Interviewer: The target is a Nocardia nitroreductase/quinone reductase family protein: MVIITTTGAKSGRAITNPLVYLPDGDRIVLIASNGGADKHPAWYFNLLADPELTLEVGSETYRGKAELVADPERTALYDRMVERLPGFAEYRDKTSREIPVFAVYRTS

The starting binder is an antibody Fv: VH: EVQLVQSGAEVKKPGSSVKVSCKASGGIFSDLVISWVRQAPGQGLEWMGGILPKFDLTNYAQKFQGRVTITADESTSTAYMELSSLRSEDTAVYYCARALGLIGLADSWGQGTLVTVSS VL: NFMLTQPHSVSESPGKTVTISCTRSSGNISDNSVYWYQQRPGSAPTTVIYRYDIRPSGVPDRFSGSIDSSSNSASLTISGLKTEDEADYYCQSSDDKLSTSVFGGGTKLTVL

Structure prediction before any mutation:
Amino acid sequence: MVIITTTGAKSGRAITNPLVYLPDGDRIVLIASNGGADKHPAWYFNLLADPELTLEVGSETYRGKAELVADPERTALYDRMVERLPGFAEYRDKTSREIPVFAVYRTS
Amino acid sequence: EVQLVQSGAEVKKPGSSVKVSCKASGGIFSDLVISWVRQAPGQGLEWMGGILPKFDLTNYAQKFQGRVTITADESTSTAYMELSSLRSEDTAVYYCARALGLIGLADSWGQGTLVTVSS
Amino acid sequence: NFMLTQPHSVSESPGKTVTISCTRSSGNISDNSVYWYQQRPGSAPTTVIYRYDIRPSGVPDRFSGSIDSSSNSASLTISGLKTEDEADYYCQSSDDKLSTSVFGGGTKLTVL
């Protein structure tokens, strides 16, 4: 579980979301599955507009920079999340939208 | 896969404006970021700016701030780039591209639109 | 403000390996992802490397990317050169505030 704080793309306000994440070395991976809904979550658009965010992981809080991941890396990371949490396969099956994946790199 | 089709070539006089269109298909238009890049004859690529249509959010390269306007029409899935106060050095091929963020990398490119500025 | 500097041209024989450099003038090459584009004459660019070293679908595995923090540069390496690799190649990266994007000056690759 990670708690992310993004800048609202429309409002400019701080927006907080609790997410599951995939650890990947010195970066973490966020998947915009939105439970398989046909619309991207708001935080996807927030990160496209301003990729800087705050992350809370366990007892640690730090700043990060998110980068949208292209294929084939996007699919490979999604498949790793499915191995970790099989319910993500069902999210992918529930929607025709291509589910976005972000890699987050620590900046502070 | 997102496909981008641009409007045709234009010839313009110095001091006028040009508006290039970029029609997207193969995705949900409001979810995309559309970036604009130009290339003068025999020269390299130059980033101009981009738009996130969902919130009408734009980011412009400082060089073009004040002369470029990037807009989007969700009803036609079309982005536009308008460059005003044209000069001869604005003669270039103008590309739109699907980007991975407001300044991000291009994933798919349009075919390009030649704009010639001459008296 | 920063610049990305590439060699103006490189050339090599078919079957050989070429490396095209992209040097960042200020800020750290490792702090903002580097992307590489191929542009054949008369055509729109296509992406061959994103995020330093990742190939999009359909790009041959003989294309590879790397970075070197000590020289503050990124590199595109093309092994097993083919005549169809003859093109202009551009790197791209952004500033730390993600407020602007910059292309390198481009490198003309000639396959002799």

Where do they meet?

Designer: Numbering runs sequentially along each chain; H: and L: mark the heavy and light chains, and target residues have no prefix. The heavy chain covers the helix bearing Phe45 and Leu48, plus loop residues Ala9, Lys10 and His40. The light chain faces a charged stretch including Lys65, Glu67 and Glu73. The structures and every shift in binding are computed predictions, unconfirmed by measurement.

Interviewer: What happens with H:L100Y/L:I54V/L:D96T?

Designer: H:Leu100 rests against Leu68, L:Ile54 meets Glu73, and L:Asp96 grazes Glu52 and Lys65. The mutant is computed to be favorable and becomes the baseline. H:Tyr100 and L:Val54 keep those partners, while L:Thr96 contacts Pro51 and hydrogen-bonds to Glu52. Replacing an acid beside Glu52 with a hydroxyl plausibly helps, though the changes aren't separated here.

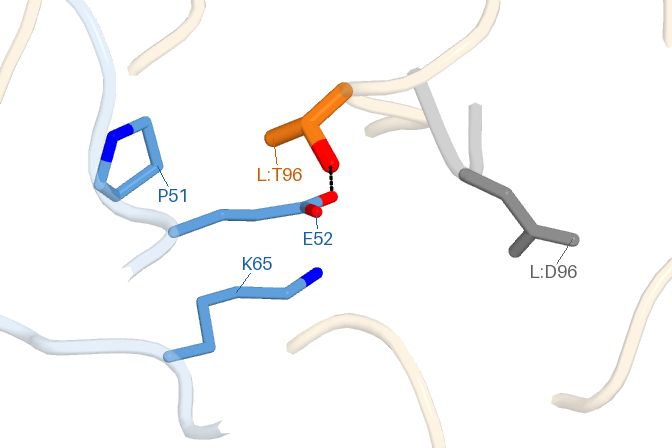
L:D96T near Pro51, Glu52 and Lys65, with the old binder overlaid on the new pose, the old side chain gray, the new orange and target residues blue. These views use one predicted model apiece and draw its polar contacts as dashes; the description keeps to bonds found in a majority of the models.

Interviewer: And H:L102E/L:S57T?

Designer: H:Leu102 lies against Ala49 and shares a backbone-to-backbone hydrogen bond with Leu48; L:Ser57 skims Asp71 and Pro72. There is a large predicted loss. No reliable pose emerges, but pressing a charge against that nonpolar patch could be costly.

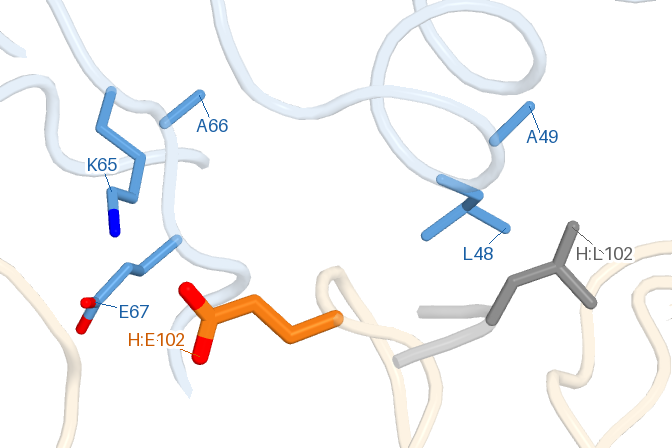
H:L102E overlaid on the earlier pose, near Leu48, Ala49 and Glu67.

Interviewer: What about H:D31K/H:K54D/L:S33I?

Designer: H:Asp31 touches Phe45 and hydrogen-bonds to His40 and, through its backbone, Tyr44. H:Lys54 leans on Phe45, and L:Ser33 hydrogen-bonds to Glu67. Predicted binding is much weaker. Without a dependable structure, either charge reversal or the missing hydroxyl might be responsible.

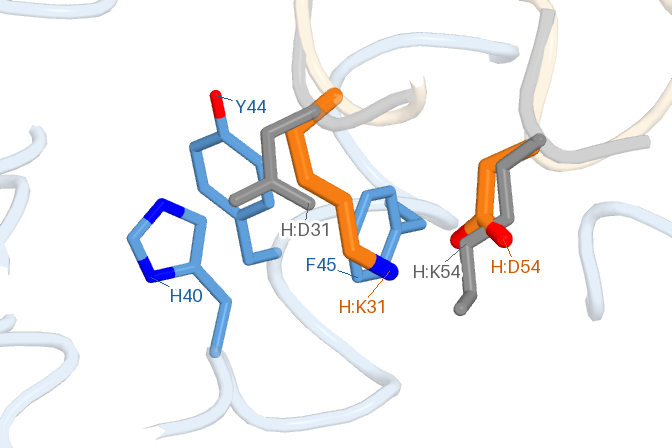
H:D31K/H:K54D overlaid on the earlier pose, beside His40, Tyr44 and Phe45.

Interviewer: How does L:V54T/L:T96Y fare?

Designer: L:Val54 contacts Glu73, while L:Thr96 touches Pro51 and bonds to Glu52. The pair is computed to be unfavorable. Its pose is uncertain, so I can only suggest that tyrosine is too bulky for the threonine's place.

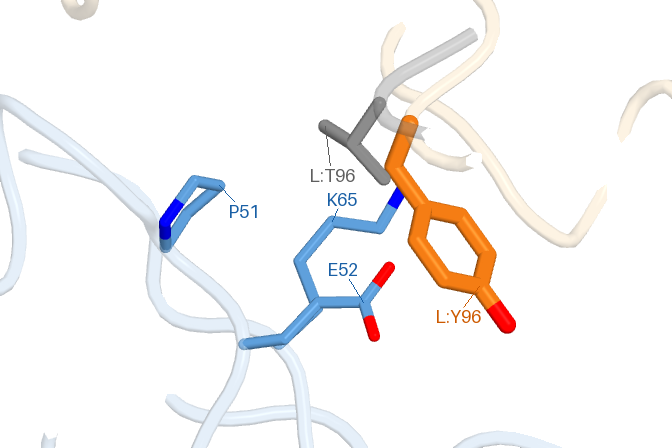
L:T96Y overlaid on the earlier pose, near Pro51, Glu52 and Lys65.

Interviewer: And H:D107A/L:K97S/L:S99K?

Designer: L:Lys97 brushes Glu52; the other two have no consistent target contact. The predicted gain is large, and all three changes enter the baseline. L:Ser97 still brushes Glu52, L:Lys99 just reaches Asp50, and the unchanged L:Tyr35 now touches and hydrogen-bonds to Glu67. The changed residues' contacts explain little, so the effect may be indirect, through loop positioning.

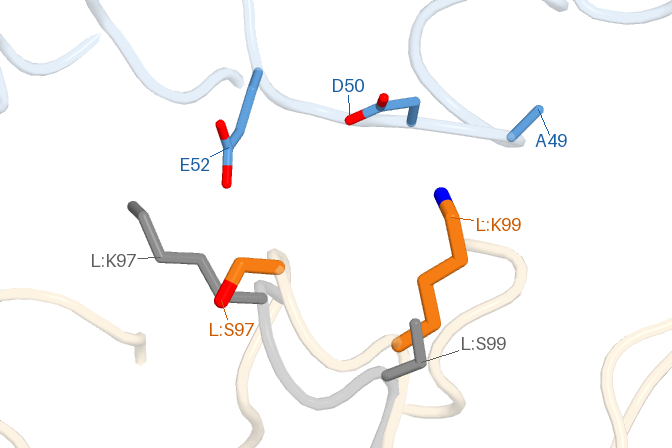
L:K97S/L:S99K with Ala49, Asp50 and Glu52.

Interviewer: What does H:D31Y/L:R51Y do?

Designer: H:Asp31 engages His40, Tyr44 and Phe45; L:Arg51 lies against Glu67 and Tyr105, hydrogen-bonding to the latter. Predicted binding is weaker. The tyrosines keep those neighbors and H:Leu52 gains contact with Leu48, but the hydrogen bonds to His40 and Tyr105 disappear. Aromatic bulk apparently doesn't replace the polar interactions.

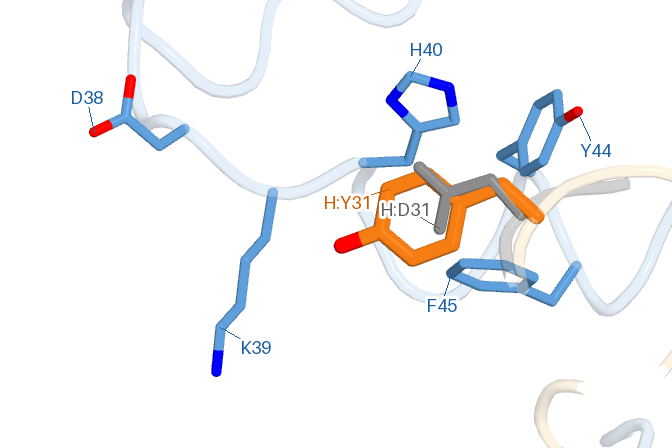
H:D31Y beside His40, Tyr44 and Phe45.

Interviewer: What about L:P56F?

Designer: L:Pro56 only skims Asp71. This change brings a predicted gain and is carried forward. L:Phe56 settles against Ala70, which H:Tyr100 now reaches too. The two rings probably help by covering alanine's small nonpolar side chain.

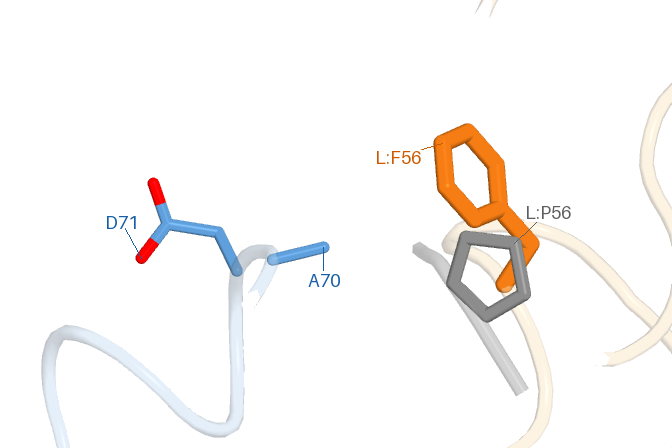
L:P56F with Ala70 and Asp71.

Interviewer: And H:S30W/H:D31Q/L:Y50S?

Designer: H:Ser30 grazes Phe45, and H:Asp31 meets His40, Tyr44 and Phe45. The framework residue L:Tyr50 rests on Ala70, hydrogen-bonding to its backbone and to Glu73. The combination is computed to be unfavorable. H:Trp30 and H:Gln31 preserve the earlier contacts, but L:Ser50 merely brushes Glu67, and H:Ile103 leaves Pro51. Losing the tyrosine is the likeliest cause, though this mutant doesn't isolate it.

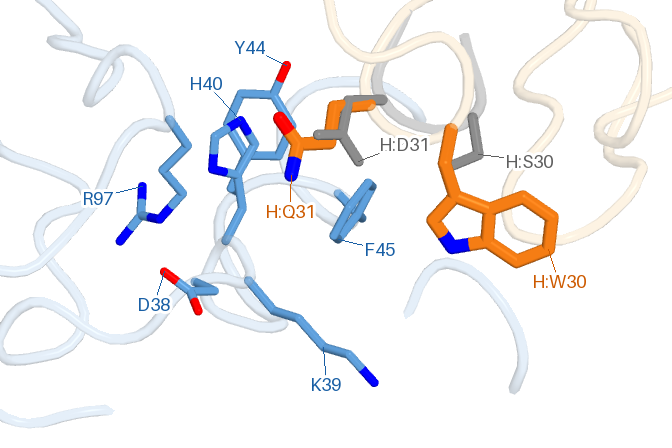
H:S30W/H:D31Q near His40, Tyr44 and Phe45.

Interviewer: How about H:P53I/H:F55Y?

Designer: H:Pro53 has no lasting target contact, while H:Phe55 sits against Ala9, Lys10 and Phe45. Predicted binding is stronger, making this the baseline. H:Ile53 stays off the target, and H:Tyr55 keeps the same partners. H:Leu52 gains contact with Leu48, while H:Asp31 loses its bond to Tyr44 and H:Ile103 leaves Pro51. These contacts don't explain the gain; replacing proline may let the loop settle differently.

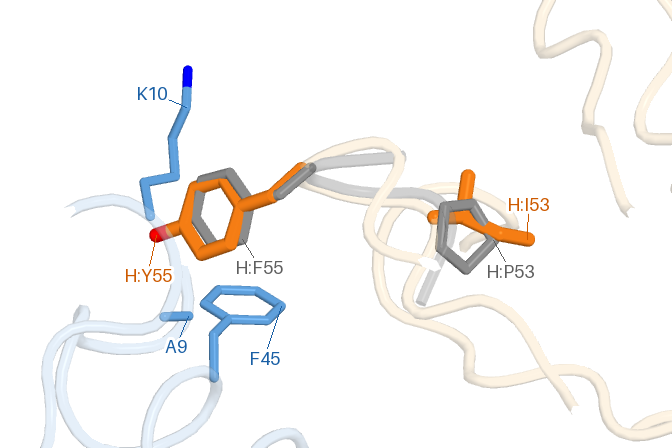
H:P53I/H:F55Y with Ala9, Lys10 and Phe45.

Interviewer: What comes of H:K54N/H:G101L?

Designer: H:Lys54 lies against Phe45, and H:Gly101 hardly reaches Leu48. The result is a large predicted loss. H:Asn54 retains Phe45 and H:Leu101 contacts Leu48 and Pro51, but H:Asp31 loses Phe45 and L:Tyr35 loses Glu67. A side chain replacing glycine may push the partners out of alignment, although the lysine change could contribute.

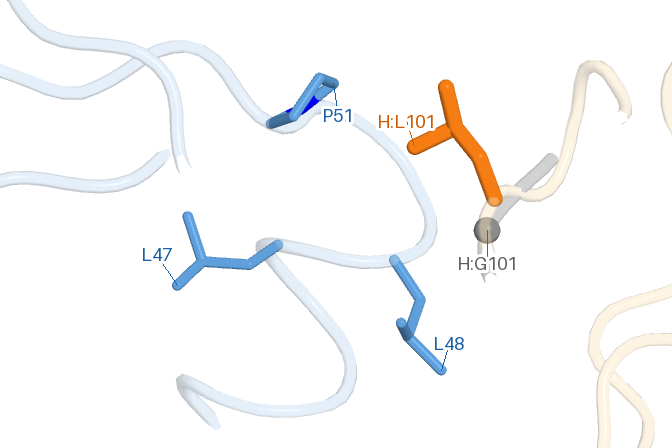
H:G101L beside Leu47, Leu48 and Pro51.

Interviewer: And H:Y55A/L:S57A?

Designer: H:Tyr55 touches Ala9, Lys10 and Phe45; L:Ser57 grazes Asp71. Predicted binding is essentially unchanged, so the baseline stays. H:Ala55 keeps Ala9 and Lys10 but loses Phe45, L:Ala57 still grazes Asp71, and H:Leu52 picks up Ala49. The ring seems dispensable here, perhaps because nearby packing compensates.

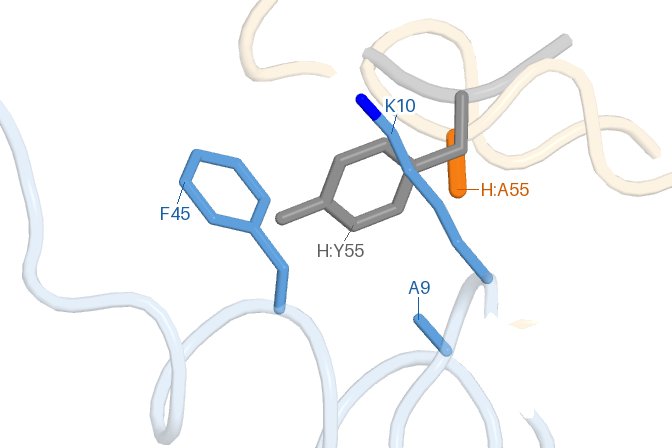
H:Y55A with Ala9, Lys10 and Phe45.

Interviewer: What about H:D31L/L:R51A/L:T96N?

Designer: H:Asp31 touches His40 and Phe45. L:Arg51, though near the like-charged Arg27, contacts Glu67, bonds to Tyr105 and forms a salt bridge with Glu73. L:Thr96 meets Pro51 and hydrogen-bonds to Glu52 and Lys65. The mutant is computed to be unfavorable. Most packing survives, but those bonds and the bridge go. L:Asn96 bonds to Asp50 instead, and other light-chain bonds around Lys65 rearrange. The lost polar pairings plausibly outweigh their replacements.

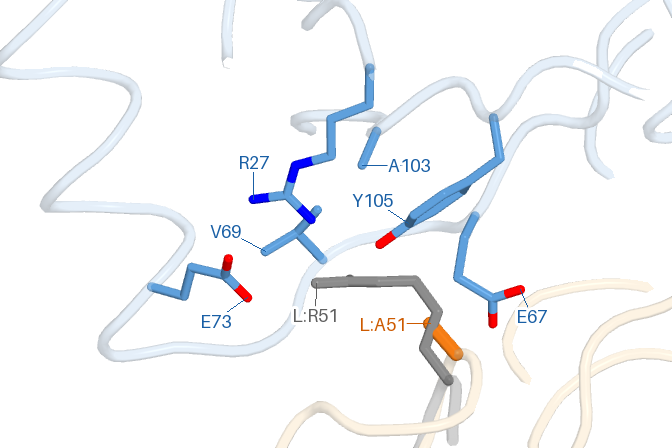
L:R51A near Arg27, Glu67, Glu73 and Tyr105.

Interviewer: What does L:Y50A do?

Designer: L:Tyr50 covers Val69 and Ala70 and hydrogen-bonds to Glu73 and the Ala70 backbone. Predicted binding weakens. L:Ala50 makes no sustained contact, which suggests that this position needs the ring's reach and its hydroxyl, consistent with the earlier serine mutant.

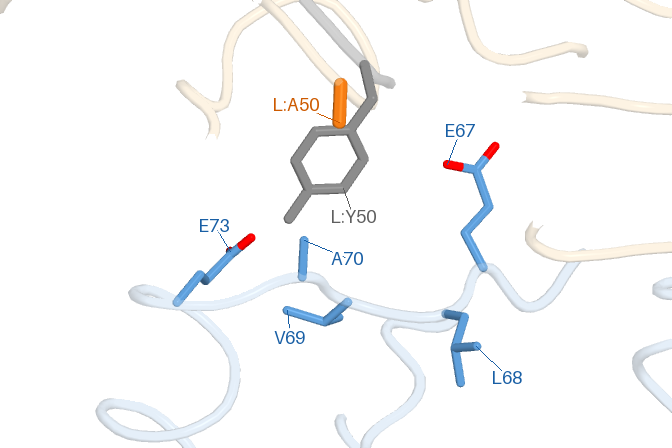
L:Y50A beside Val69, Ala70 and Glu73.

Interviewer: And H:D31R?

Designer: H:Asp31 sits against His40 and Phe45. The change is computed to be strongly unfavorable. H:Arg31 keeps both, reaches Arg97 and adds backbone-mediated hydrogen bonds with Asp38 and Tyr44. Elsewhere, H:Leu52 gains Ala49 and L:Tyr35 loses its packing against Glu67. A long, positive side chain beside Arg97 may cost more than the added contacts return.

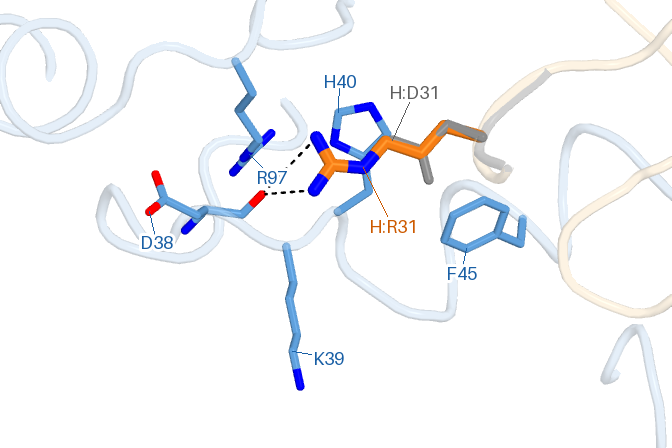
H:D31R among Asp38, His40, Phe45 and Arg97.

Interviewer: How does H:Y100L fare?

Designer: H:Tyr100 spans Leu68 and Ala70. Restoring the starting leucine gives a large predicted loss. H:Leu100 reaches only Leu68, though H:Leu52 gains Ala49. This isolates the tyrosine's value in the present baseline, probably because its broader ring covers both residues.

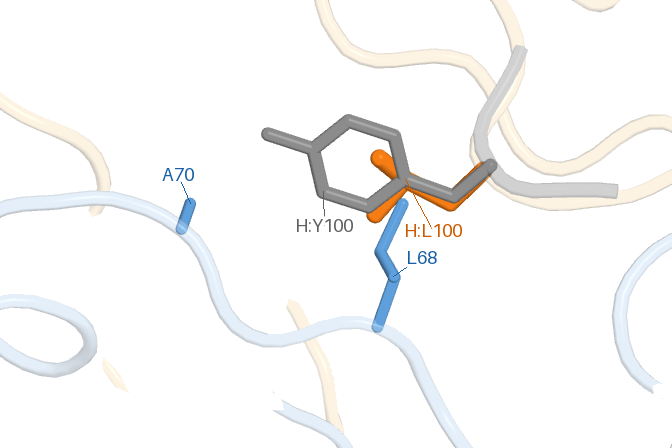
H:Y100L with Leu68 and Ala70.

Interviewer: And H:Y55L?

Designer: H:Tyr55 meets Ala9, Lys10 and Phe45. Predicted binding is weaker. H:Leu55 retains only Lys10, and H:Asp31 loses Phe45. Since the alanine mutant is tolerated, a poor fit of leucine's branched shape is likelier than a need for the ring.

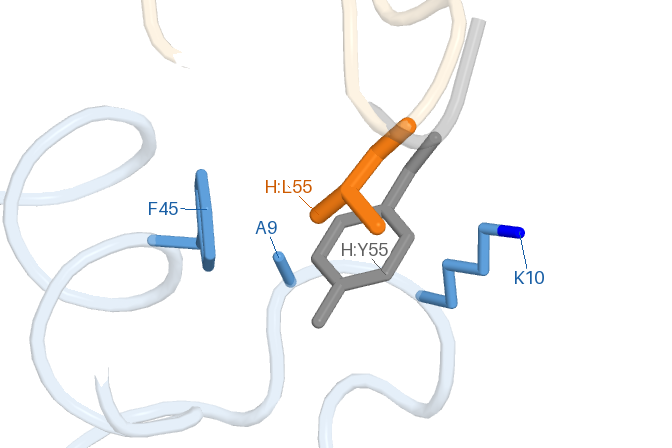
H:Y55L with Ala9, Lys10 and Phe45.

Interviewer: What about H:K54T?

Designer: H:Lys54 rests on Phe45. This is a predicted loss. H:Thr54 still touches Phe45, so the contacts offer no explanation; lysine's long, flexible chain may simply fit the ring better.

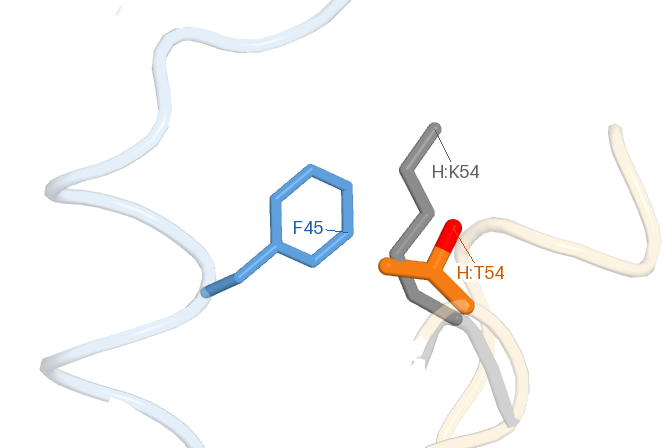
H:K54T beside Phe45.

Interviewer: Which design comes out best overall?

Designer: The one carrying H:P53I/H:F55Y/H:L100Y/H:D107A and L:I54V/L:P56F/L:D96T/L:K97S/L:S99K. Its predicted binding is much stronger than the starting design's, and its interface is modelled with confidence.

Its sequence is: VH: EVQLVQSGAEVKKPGSSVKVSCKASGGIFSDLVISWVRQAPGQGLEWMGGILIKYDLTNYAQKFQGRVTITADESTSTAYMELSSLRSEDTAVYYCARAYGLIGLAASWGQGTLVTVSS VL: NFMLTQPHSVSESPGKTVTISCTRSSGNISDNSVYWYQQRPGSAPTTVIYRYDVRFSGVPDRFSGSIDSSSNSASLTISGLKTEDEADYYCQSSDTSLKTSVFGGGTKLTVL

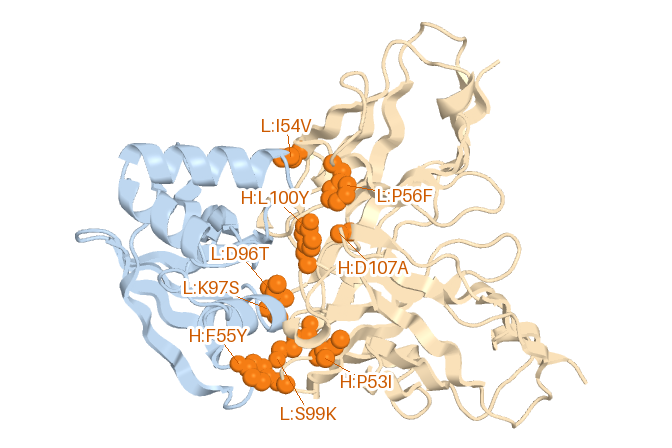
The whole final complex, with the target pale blue, the binder pale orange and side chains that differ from the start as orange spheres.

Interviewer: So what does this target want from a binder?

Designer: The predictions favor aromatic rings around Leu68, Val69 and Ala70. H:Tyr100, L:Phe56 and L:Tyr50 each have support from a single change, and L:Tyr50 also supplies a hydrogen-bonding hydroxyl.

For the charged residues, they favor polar partners: L:Thr96 at Glu52 and Lys65, L:Ser33 and L:Tyr35 at Glu67, and L:Arg51 at Glu73. That evidence comes from contacts and combined changes, so it is less certain. H:Ala107, L:Ser97 and L:Lys99 are favored as a group despite scarcely meeting the target.

Along the helix, they favor keeping nonpolar H:Leu102 by Ala49, tiny H:Gly101 by Leu48, long H:Lys54 on Phe45 and short, acidic H:Asp31 by His40. They argue against arginine at H:31, leucine at H:55 and small residues at L:50, and more tentatively against an acid at H:102 or bulk at H:101 and L:96. Extra contacts alone don't ensure a predicted gain when charge or shape is mismatched.